The binder, an antibody Fv, covers a largely helical surface of adenosylmethionine decarboxylase, where leucines lie among charged side chains and loops border the patch. Every structure and outcome described here comes from computational prediction, not measurement, and real molecules may behave differently.

The target sequence is: MARIQAIIGLIKDCSLEKLENIALMEGMLEKAAKLMDLTLLKTVSHKFSPQGLTAVALLAESHIAIHTYPEENSIFVEVMSCGRGDAKKVLEFMENMLGGKAEIVLDKIIGGE

The starting design is: VH: QVQLVQSGAEVKKPGASVKVSCKASGYTFTDYAIHWVRQAPGQGLEWMGYIVAKYGKAKYNEKFRGKATMTSDTSASTAYMELSSLRSDDTAVYYCARDRENKMAWAYWGQGTTVTVSS VL: DIVMTQSPSTLSASVGDRVTITCKASQDVDQELAWYQQKPGKAPKLLISDADDLESGVPSRFSGSGSGTEFTLTISSLQPDDFATYFCQQDFGNSHTFGQGTKLEIK

A model of the two together, with the target as the first chain:
């Protein structure tokens, strides 16, 4: 059975200028996939009215999803990793890029038995 | 094409205020922040802050908090930057700028507005 | 705040020279660094984003390199149009800090 690390993070105090930029968010997901040494297959995104966006990067054996809450200067990040990349490095990268502070809400190993 | 057009040069006395405008066209004004940059004569570039029109929220470089006020008028696609209690060392060229669509570097700049503060 | 330090402050060179300008960050900014060219009386012009990504329409004699804390802008064969002031800028986090500038003058 595959062993997957699942991490959910909340990054607070983010730069508001960045959280509504869909192209920037998609670029951030591409860099995150490279950081985990995983192949990016497809990115799907949707910008909501009146605010916020959701973007999902589909990776060869996992995914990264983000949900921005610009009205709260925050972003939720969901990272699944097949144990080759360091999902926590993705949160560190994003918090630094966005100028925020990441809090790990969930960190679980799924499967592997 | 993305274009930022600023208001004309201003000459002011110490203690007065000035409001510089930056009219945006060629994109959805609410989708991007407008940054403000100062360049004193013969000096480098200094980031002052930004306004995000969608939320009516500004973020300031601490050096300019209380000196600069950044606002916007979404119906006019125009950002404003007001300087209060002008001093001679506020003499500078003031630029507005916007980032590239997929990068944080600023590809789009206004032509600059010269503000001169003299007695 | 992240401090960006450029060197040299002034550089004298001749047409055809290879020139290098350096920019050092006071902390790690990954690749979130841009280079701008500014001529007198004009707004800055973006040359390079993300440390090494050349902006469309910028001549290929311009190149950038570096990551983390040390970055360089290189002009491989200086042309008359290249005499200007050059600025680096970090875009990491919630601030946007410029270097003090490098004035490139004709020798």
């Amino acid at each position: 059975m595959a062993r997957i690390q699942a991490i959910i993070g909340l990054i607070k105090d983010c730069s508001l200028e960045k959280l509504e930029n869909i192209a920037l968010m998609e670029g951030m997901l591409e860099k995150a996939a490279k950081l985990m040494d995983l192949t990016l297959l497809k990115t799907v995104s949707h910008k909501f009215s009146p605010q916020g966006l959701t973007a999902v990067a589909l990776l060869a054996e996992s995914h990264i999803a983000i949900h921005t809450y610009p009205e709260e200067n925050s972003i939720f990040v969901e990272v699944m990793s097949c144990g080759r990349g360091d999902a926590k490095k993705v949160l560190e990268f994003m918090e630094n890029m966005l100028g925020g502070k990441a809090e790990i809400v969930l960190d679980k190993i799924i499967g592997g038995e | 094409q993305v274009q930022l057009v600023q208001s004309g040069a201003e000459v002011k006395k110490p203690g007065a205020s000035v409001k510089v405008s930056c009219k945006a066209s060629g994109y959805t004004f609410t989708d991007y922040a407008i940054h403000w940059v100062r360049q004193a004569p013969g000096q480098g570039l200094e980031w002052m802050g930004y306004i995000v029109a969608k939320y009516g929220k500004a973020k300031y470089n601490e050096k300019f908090r209380g000196k600069a006020t950044m606002t916007s008028d979404t119906s006019a696609s125009t950002a404003y930057m007001e300087l209060s209690s002008l001093r001679s060392d506020d003499t500078a060229v003031y630029y507005c700028a916007r980032d590239r669509e997929n990068k944080m570097a600023w590809a789009y700049w206004g032509q600059g507005t010269t503000v001169t503060v003299s007695s | 705040d992240i401090v960006m330090t450029q060197s040299p402050s002034t550089l004298s060179a001749s047409v055809g020279d290879r020139v290098t300008i350096t920019c050092k960050a006071s902390q790690d900014v990954d690749q979130e660094l841009a280079w701008y060219q500014q001529k007198p009386g004009k707004a800055p012009k973006l040359l390079i984003s993300d440390a090494d990504d050349l902006e469309s329409g910028v001549p290929s004699r311009f190149s950038g390199s570096g990551s983390g804390t040390e970055f360089t802008l290189t002009i491989s064969s200086l042309q008359p149009d290249d005499f200007a002031t050059y600025f680096c800028q970090q875009d990491f986090g919630n601030s946007h800090t410029f270097g003090q500038g490098t004035k490139l003058e004709i020798k």

Binder residues carry the prefix H: for the heavy chain or L: for the light chain, and residues without a prefix belong to the target. Numbering runs sequentially along each chain and follows no antibody scheme. Each step mutates the incumbent, the best design so far, and is compared with it.

## Step 1: H:N102I

What happens when H:N102I puts isoleucine in CDR-H3? The mutation is predicted to destabilize the complex. The original asparagine rests against the target's helical A23. A hydrophobic side chain might seem a good partner for alanine, but isoleucine branches close to the backbone and may fit the loop poorly. The variant cannot be placed reliably on the target, so its contacts are unknown, and the starting design remains the incumbent.

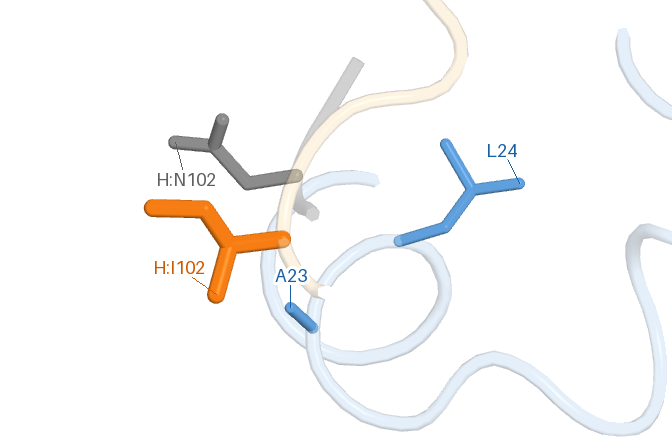
H:N102I is shown near A23 and L24, with the old side chain in gray, the new one in orange and target residues in blue. Dashes in these pictures mark polar contacts in a single prediction; a bond that most other predictions lack is treated as absent in the text.

## Step 2: H:Y50W

How does the larger ring of H:Y50W fare in CDR-H2? It is predicted to destabilize the complex and is dropped. H:Y50 lies against E17, a target glutamate that also receives hydrogen bonds from H:H35 and L:H96. Tryptophan may disturb this close arrangement, though there is no dependable model of the variant to confirm it.

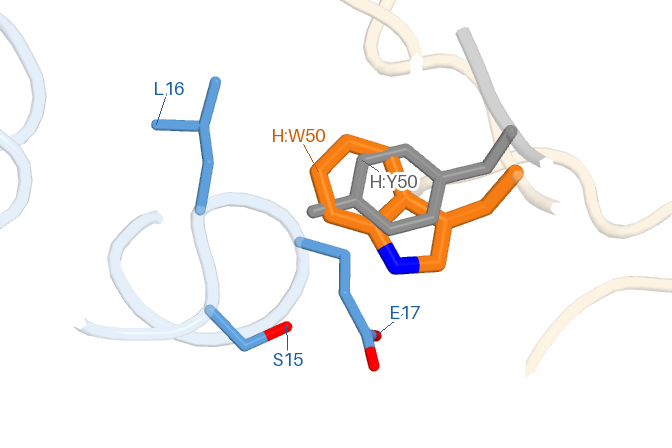
H:Y50W is shown beside target residues S15, L16 and E17.

## Step 3: H:Y50R/H:Y55T

What if H:Y50R/H:Y55T replaces both CDR-H2 tyrosines? The pair is predicted to destabilize the complex severely, and neither mutation is kept. In the incumbent, H:Y50 meets E17, while H:Y55 nestles among L16, E20, Q51 and P70 and hydrogen-bonds to E20. Lost aromatic packing is a plausible cause, but the new arrangement is uncertain and the two effects cannot be separated.

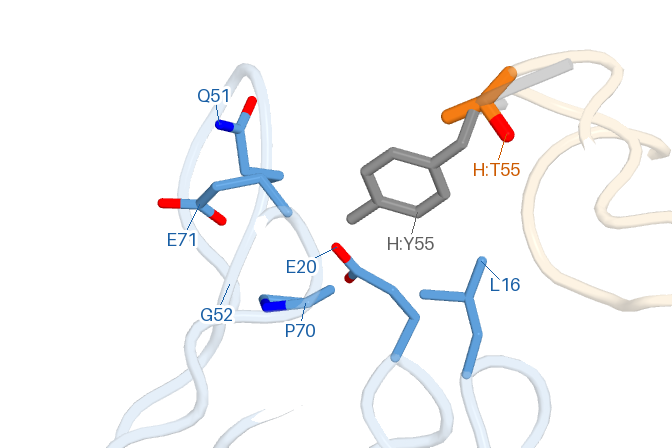
H:Y55T is shown near target residues L16, E20, Q51 and P70, with the variant laid onto the incumbent's pose.

## Step 4: H:Y55K

Can lysine stand in for tyrosine through H:Y55K? This change is predicted to destabilize the complex greatly, so the tyrosine stays. Lysine could in principle pair with E20, yet no credible binding arrangement emerges. A flexible charged chain is probably a poor substitute for a ring that spans L16, Q51 and P70 while offering E20 a hydrogen bond.

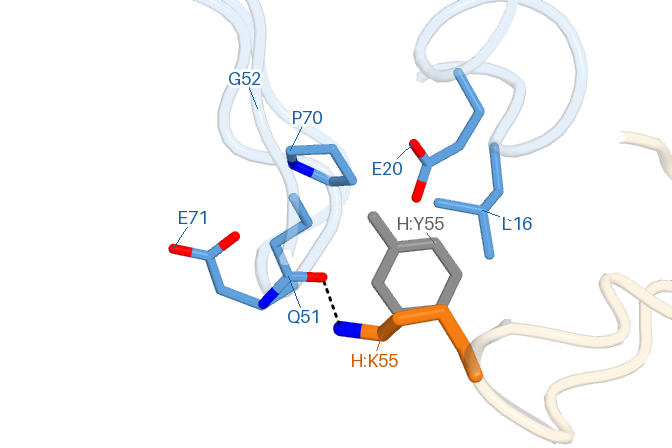
H:Y55K is shown among target residues L16, E20, Q51, P70 and E71.

## Step 5: H:N102I/H:K103I

What comes of adjacent isoleucines in CDR-H3, H:N102I/H:K103I? Together they are predicted to destabilize the complex strongly and are discarded. Beforehand, H:N102 contacts A23 and H:K103 only grazes L24; afterward, their placement is unresolved. The loss exceeds that from H:N102I alone, suggesting that replacing the lysine adds a cost, which its slight contact does not explain.

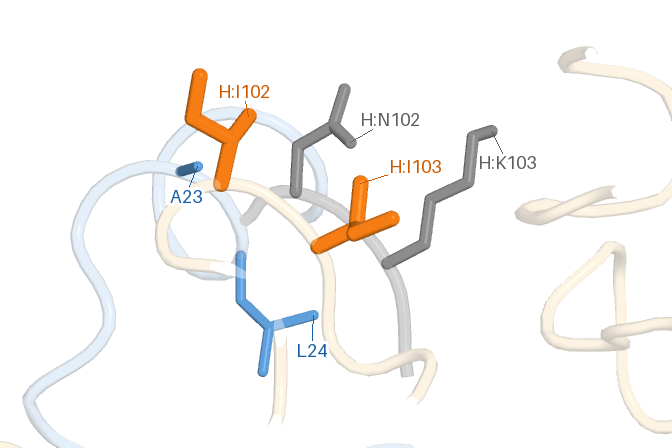
H:N102I/H:K103I is shown near target residues A23 and L24.

## Step 6: H:Y50R/H:M104N

How does H:Y50R/H:M104N, which alters both CDR-H2 and CDR-H3, turn out? A large destabilization of the complex is predicted, and the incumbent stands. The pair removes the ring beside E17 and the methionine lying against K18 and L24. Asparagine is shorter and more polar, so it may cover that leucine poorly. The variant's contacts are uncertain, however, and neither mutation can be blamed alone.

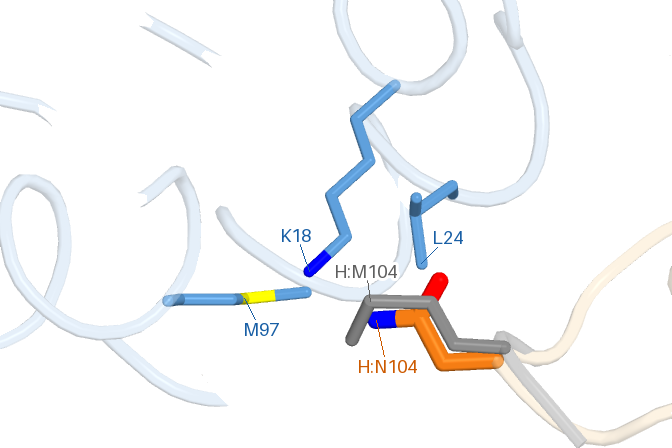
H:M104N is shown with target residues K18, L24 and M97.

## Step 7: H:M104V/L:G93S

What does H:M104V/L:G93S do, with one mutation in each chain? It is predicted to destabilize the complex sharply and is set aside. In CDR-L3, the backbone of L:G93 hydrogen-bonds to K18 and to the backbone of N96. Serine could hinder that close approach, and valine lacks methionine's reach toward K18 and L24. Without a trustworthy structure, either or both may be responsible.

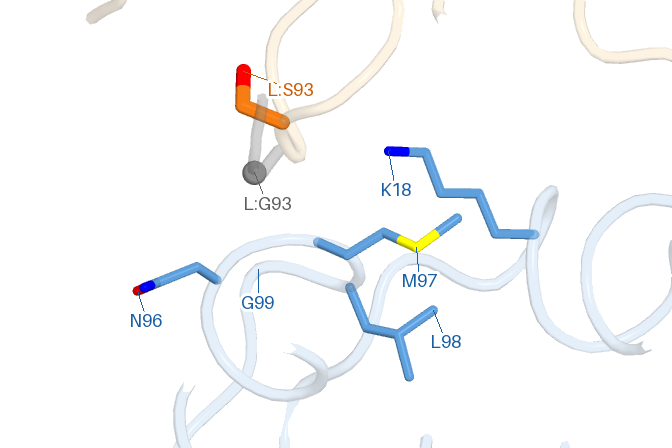
L:G93S is shown near target residues K18, N96 and M97.

## Step 8: H:Y50D

What is the effect of an acidic side chain introduced by H:Y50D? The mutation is predicted to destabilize the complex, so tyrosine is retained. Aspartate gives up the ring that meets E17 and would bring a negative charge near that glutamate. Lost packing and repulsion are both reasonable inferences, although the variant's position on the target is unsettled.

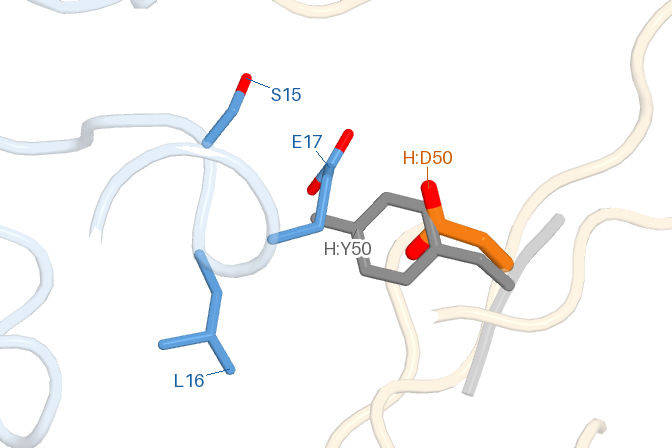
H:Y50D is shown alongside target residues S15, L16 and E17.

## Step 9: H:Y50F/L:G93A

How much does it matter when H:Y50F/L:G93A removes a hydroxyl and adds a methyl group? These small changes are predicted to destabilize the complex greatly, and both are rejected. Phenylalanine keeps a ring for E17 but loses tyrosine's hydrogen-bonding capacity, while alanine may disturb the backbone bonds to K18 and N96. No reliable model of the variant distinguishes these possibilities.

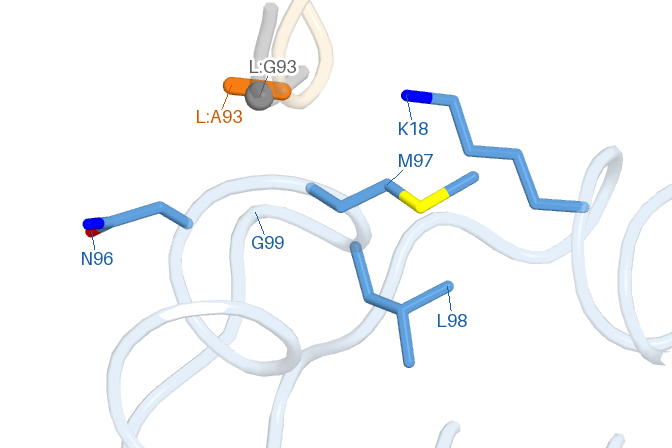
L:G93A is shown with target residues K18 and N96 through G99.

## Step 10: H:V52F

What follows when H:V52F enlarges a hydrophobic residue in CDR-H2? It is predicted to stabilize the complex strongly, and the variant becomes the incumbent. Valine reaches only L16, whereas phenylalanine lies across L16, E17 and E20, and this broader cover of the helix likely underlies the gain.

Nearby, H:Y55 adds contact with E71, and H:K57 gains hydrogen bonds to N73 and the E71 backbone. In exchange, H:D31 loses its salt bridge to K47, and H:K54 loses its packing against E20 and Q51.

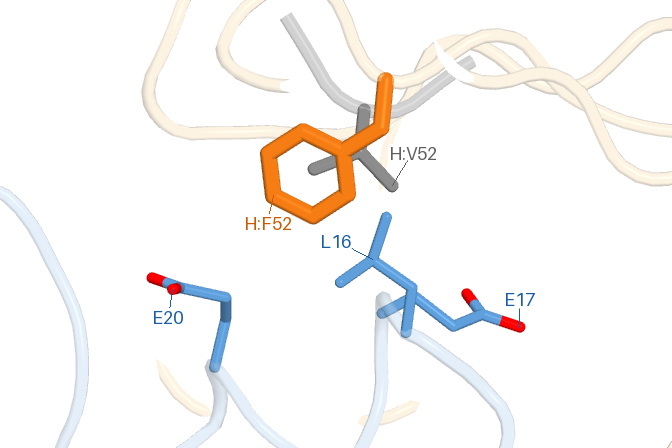
H:V52F is shown beside target residues L16, E17 and E20.

## Step 11: H:M104T

Does a shorter side chain serve CDR-H3 in H:M104T? The substitution is predicted to destabilize the complex and is not carried forward. In the current incumbent, methionine touches E17, K18, N21 and L24, and threonine keeps only L24. A long, flexible side chain appears necessary to span this stretch of the target.

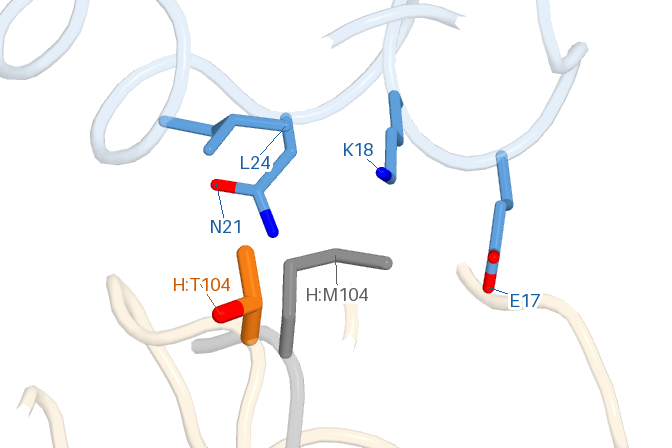
H:M104T is shown among target residues E17, K18, N21 and L24.

## Step 12: H:Y50V

What about a compact hydrophobic residue, as in H:Y50V? Valine is predicted to destabilize the complex, leaving the incumbent unchanged. Tyrosine here presses against E17 and hydrogen-bonds to the L16 backbone, while valine scarcely reaches E17. That glutamate also loses its hydrogen bond from H:H35 and its contact with H:M104. New hydrogen bonds from H:K59 and L:N94 to S15, and relief of the close approach between H:D99 and E17, apparently fail to compensate.

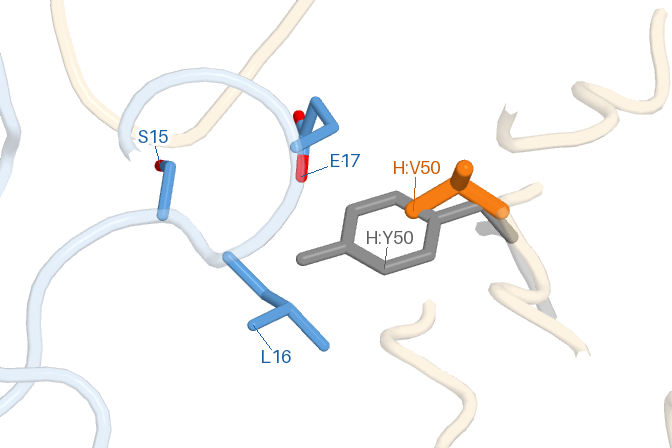
H:Y50V is shown next to target residues S15, L16 and E17.

## Step 13: H:N102G/L:Q31D

How does H:N102G/L:Q31D perform, with glycine in CDR-H3 and aspartate in CDR-L1? The pair is predicted to stabilize the complex, and both mutations join the incumbent. L:Q31 only brushes the target's K31, whereas L:D31 forms a salt bridge with it. L:E32 switches its own salt bridge from K31 to K18, and L:N94 settles against S15. H:N102 and its glycine replacement both make only faint contact around N21 and A23. Better charge pairing is a plausible explanation, but neither mutation is tested alone.

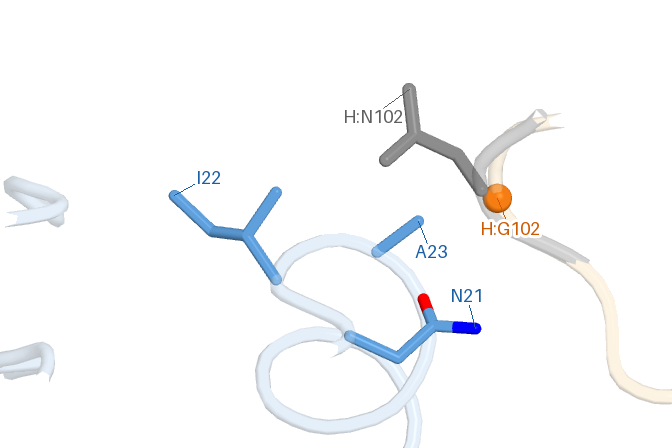
H:N102G is shown near target residues N21, I22 and A23.

## Step 14: H:Y55L

Can the nonpolar leucine of H:Y55L do the work of an aromatic ring? It is predicted to destabilize the complex severely and is dropped. Leucine retains L16 and P70 but loses packing with E20, Q51 and E71, along with the hydrogen bond to E20. Elsewhere, H:F52 loses contact with E17, H:K54 approaches the like-charged K47, and L:E32 returns from K18 to K31. The site seems to need tyrosine's breadth and polar tip as well as hydrophobicity.

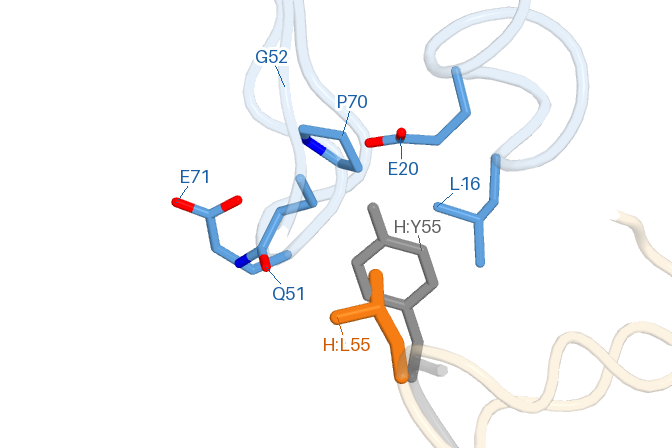
H:Y55L is shown with target residues L16, E20, Q51, P70 and E71.

## Step 15: H:D99P

What results when H:D99P places proline at the start of CDR-H3? The mutation is predicted to stabilize the complex and enters the incumbent. Aspartate holds a negative charge close to E17, whereas the neutral proline makes only marginal contact there. H:K54 also regains its packing against Q51. The benefit probably comes from removing repulsion, though proline may also help shape the loop.

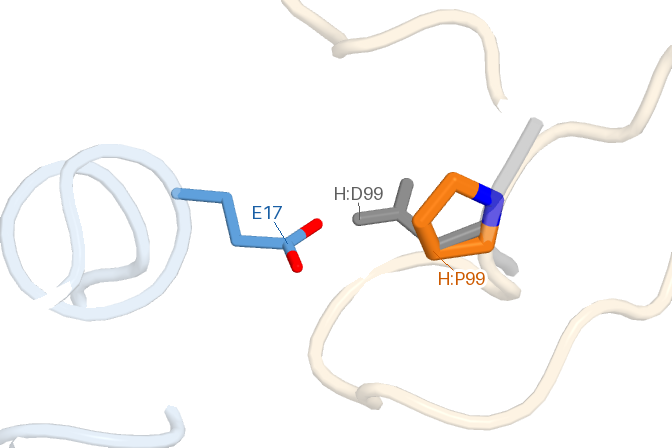
H:D99P is shown beside target residue E17.

## Step 16: L:G93M

How does CDR-L3 respond to the long side chain of L:G93M? Methionine is predicted to destabilize the complex, so glycine stays. In this incumbent, the glycine backbone hydrogen-bonds to K18 and to the backbone of M97, and methionine preserves only the K18 bond. A side chain here may hold the two backbones apart, a reading consistent with the earlier pairs containing serine or alanine.

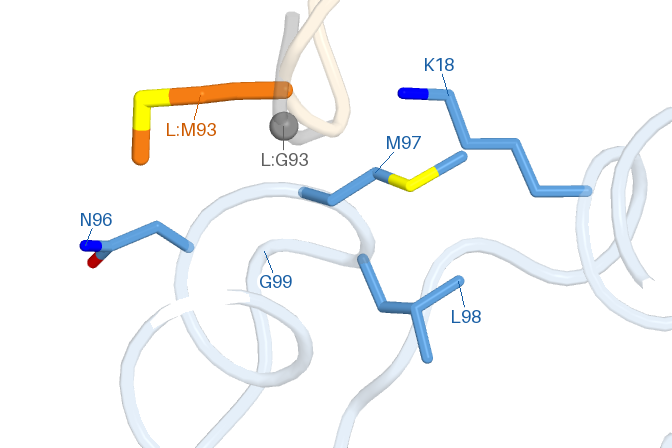
L:G93M is shown near target residues K18, N96, M97 and L98.

## Step 17: H:K57V

What happens when H:K57V trades a CDR-H2 lysine for valine? The exchange is predicted to destabilize the complex and is not kept. Valine still meets L16 but cannot make lysine's hydrogen bonds to N73 and the E71 backbone, and H:Y55 also loses contact with E71. Lysine's long reach and amino group appear to secure this edge of the interface.

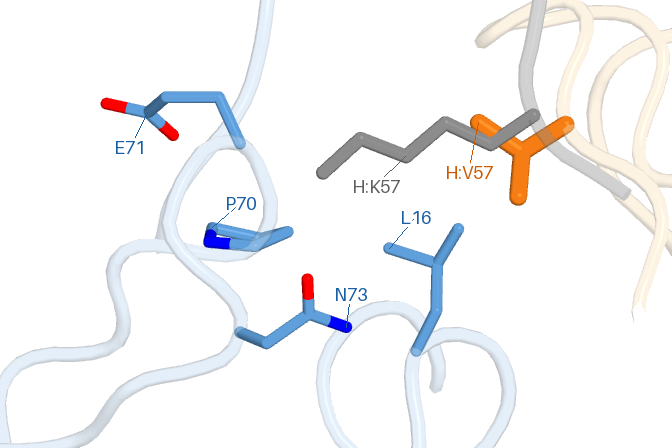
H:K57V is shown with target residues L16, P70, E71 and N73.

## The resulting design

The best design overall carries H:V52F/H:D99P/H:N102G/L:Q31D, which together are predicted to stabilize the complex greatly relative to the start. Its interface is modelled with confidence.

Its sequence is: VH: QVQLVQSGAEVKKPGASVKVSCKASGYTFTDYAIHWVRQAPGQGLEWMGYIFAKYGKAKYNEKFRGKATMTSDTSASTAYMELSSLRSDDTAVYYCARPREGKMAWAYWGQGTTVTVSS VL: DIVMTQSPSTLSASVGDRVTITCKASQDVDDELAWYQQKPGKAPKLLISDADDLESGVPSRFSGSGSGTEFTLTISSLQPDDFATYFCQQDFGNSHTFGQGTKLEIK

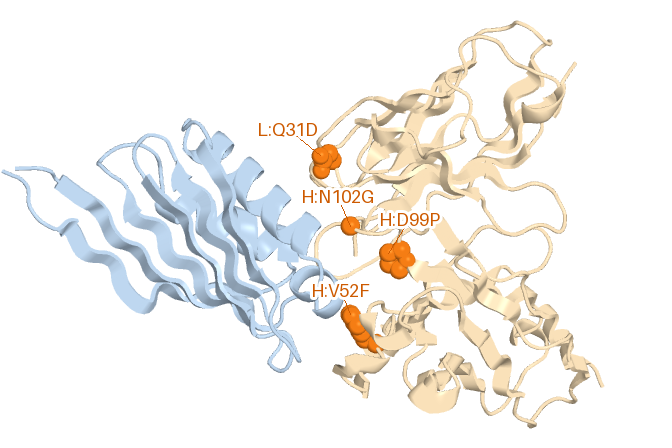
The whole final complex is shown with the target in pale blue, the binder in pale orange and the side chains that differ from the start as orange spheres.

## What this target wants from a binder

The predictions favor aromatic cover over the target's L16, E17 and E20, supplied by H:Y50, H:F52 and H:Y55. Hydrogen-bond donors and positive charges complete that patch: H:H35 and L:H96 bond to E17, H:K54 pairs with E20, and H:K57 reaches E71 and N73. The long, flexible H:M104 spans E17, K18 and L24.

On the light chain, the models favor acidic side chains facing the target's lysines, with L:D30 and L:D31 at K31 and L:E32 at K18, although the gain with L:D31 is seen only together with H:G102. They also favor the absence of a side chain at L:G93, whose backbone bonds directly to the target's.

The predictions argue against placing negative charge beside E17, replacing either CDR-H2 tyrosine, shortening H:M104 or H:K57, and putting isoleucine in place of H:N102.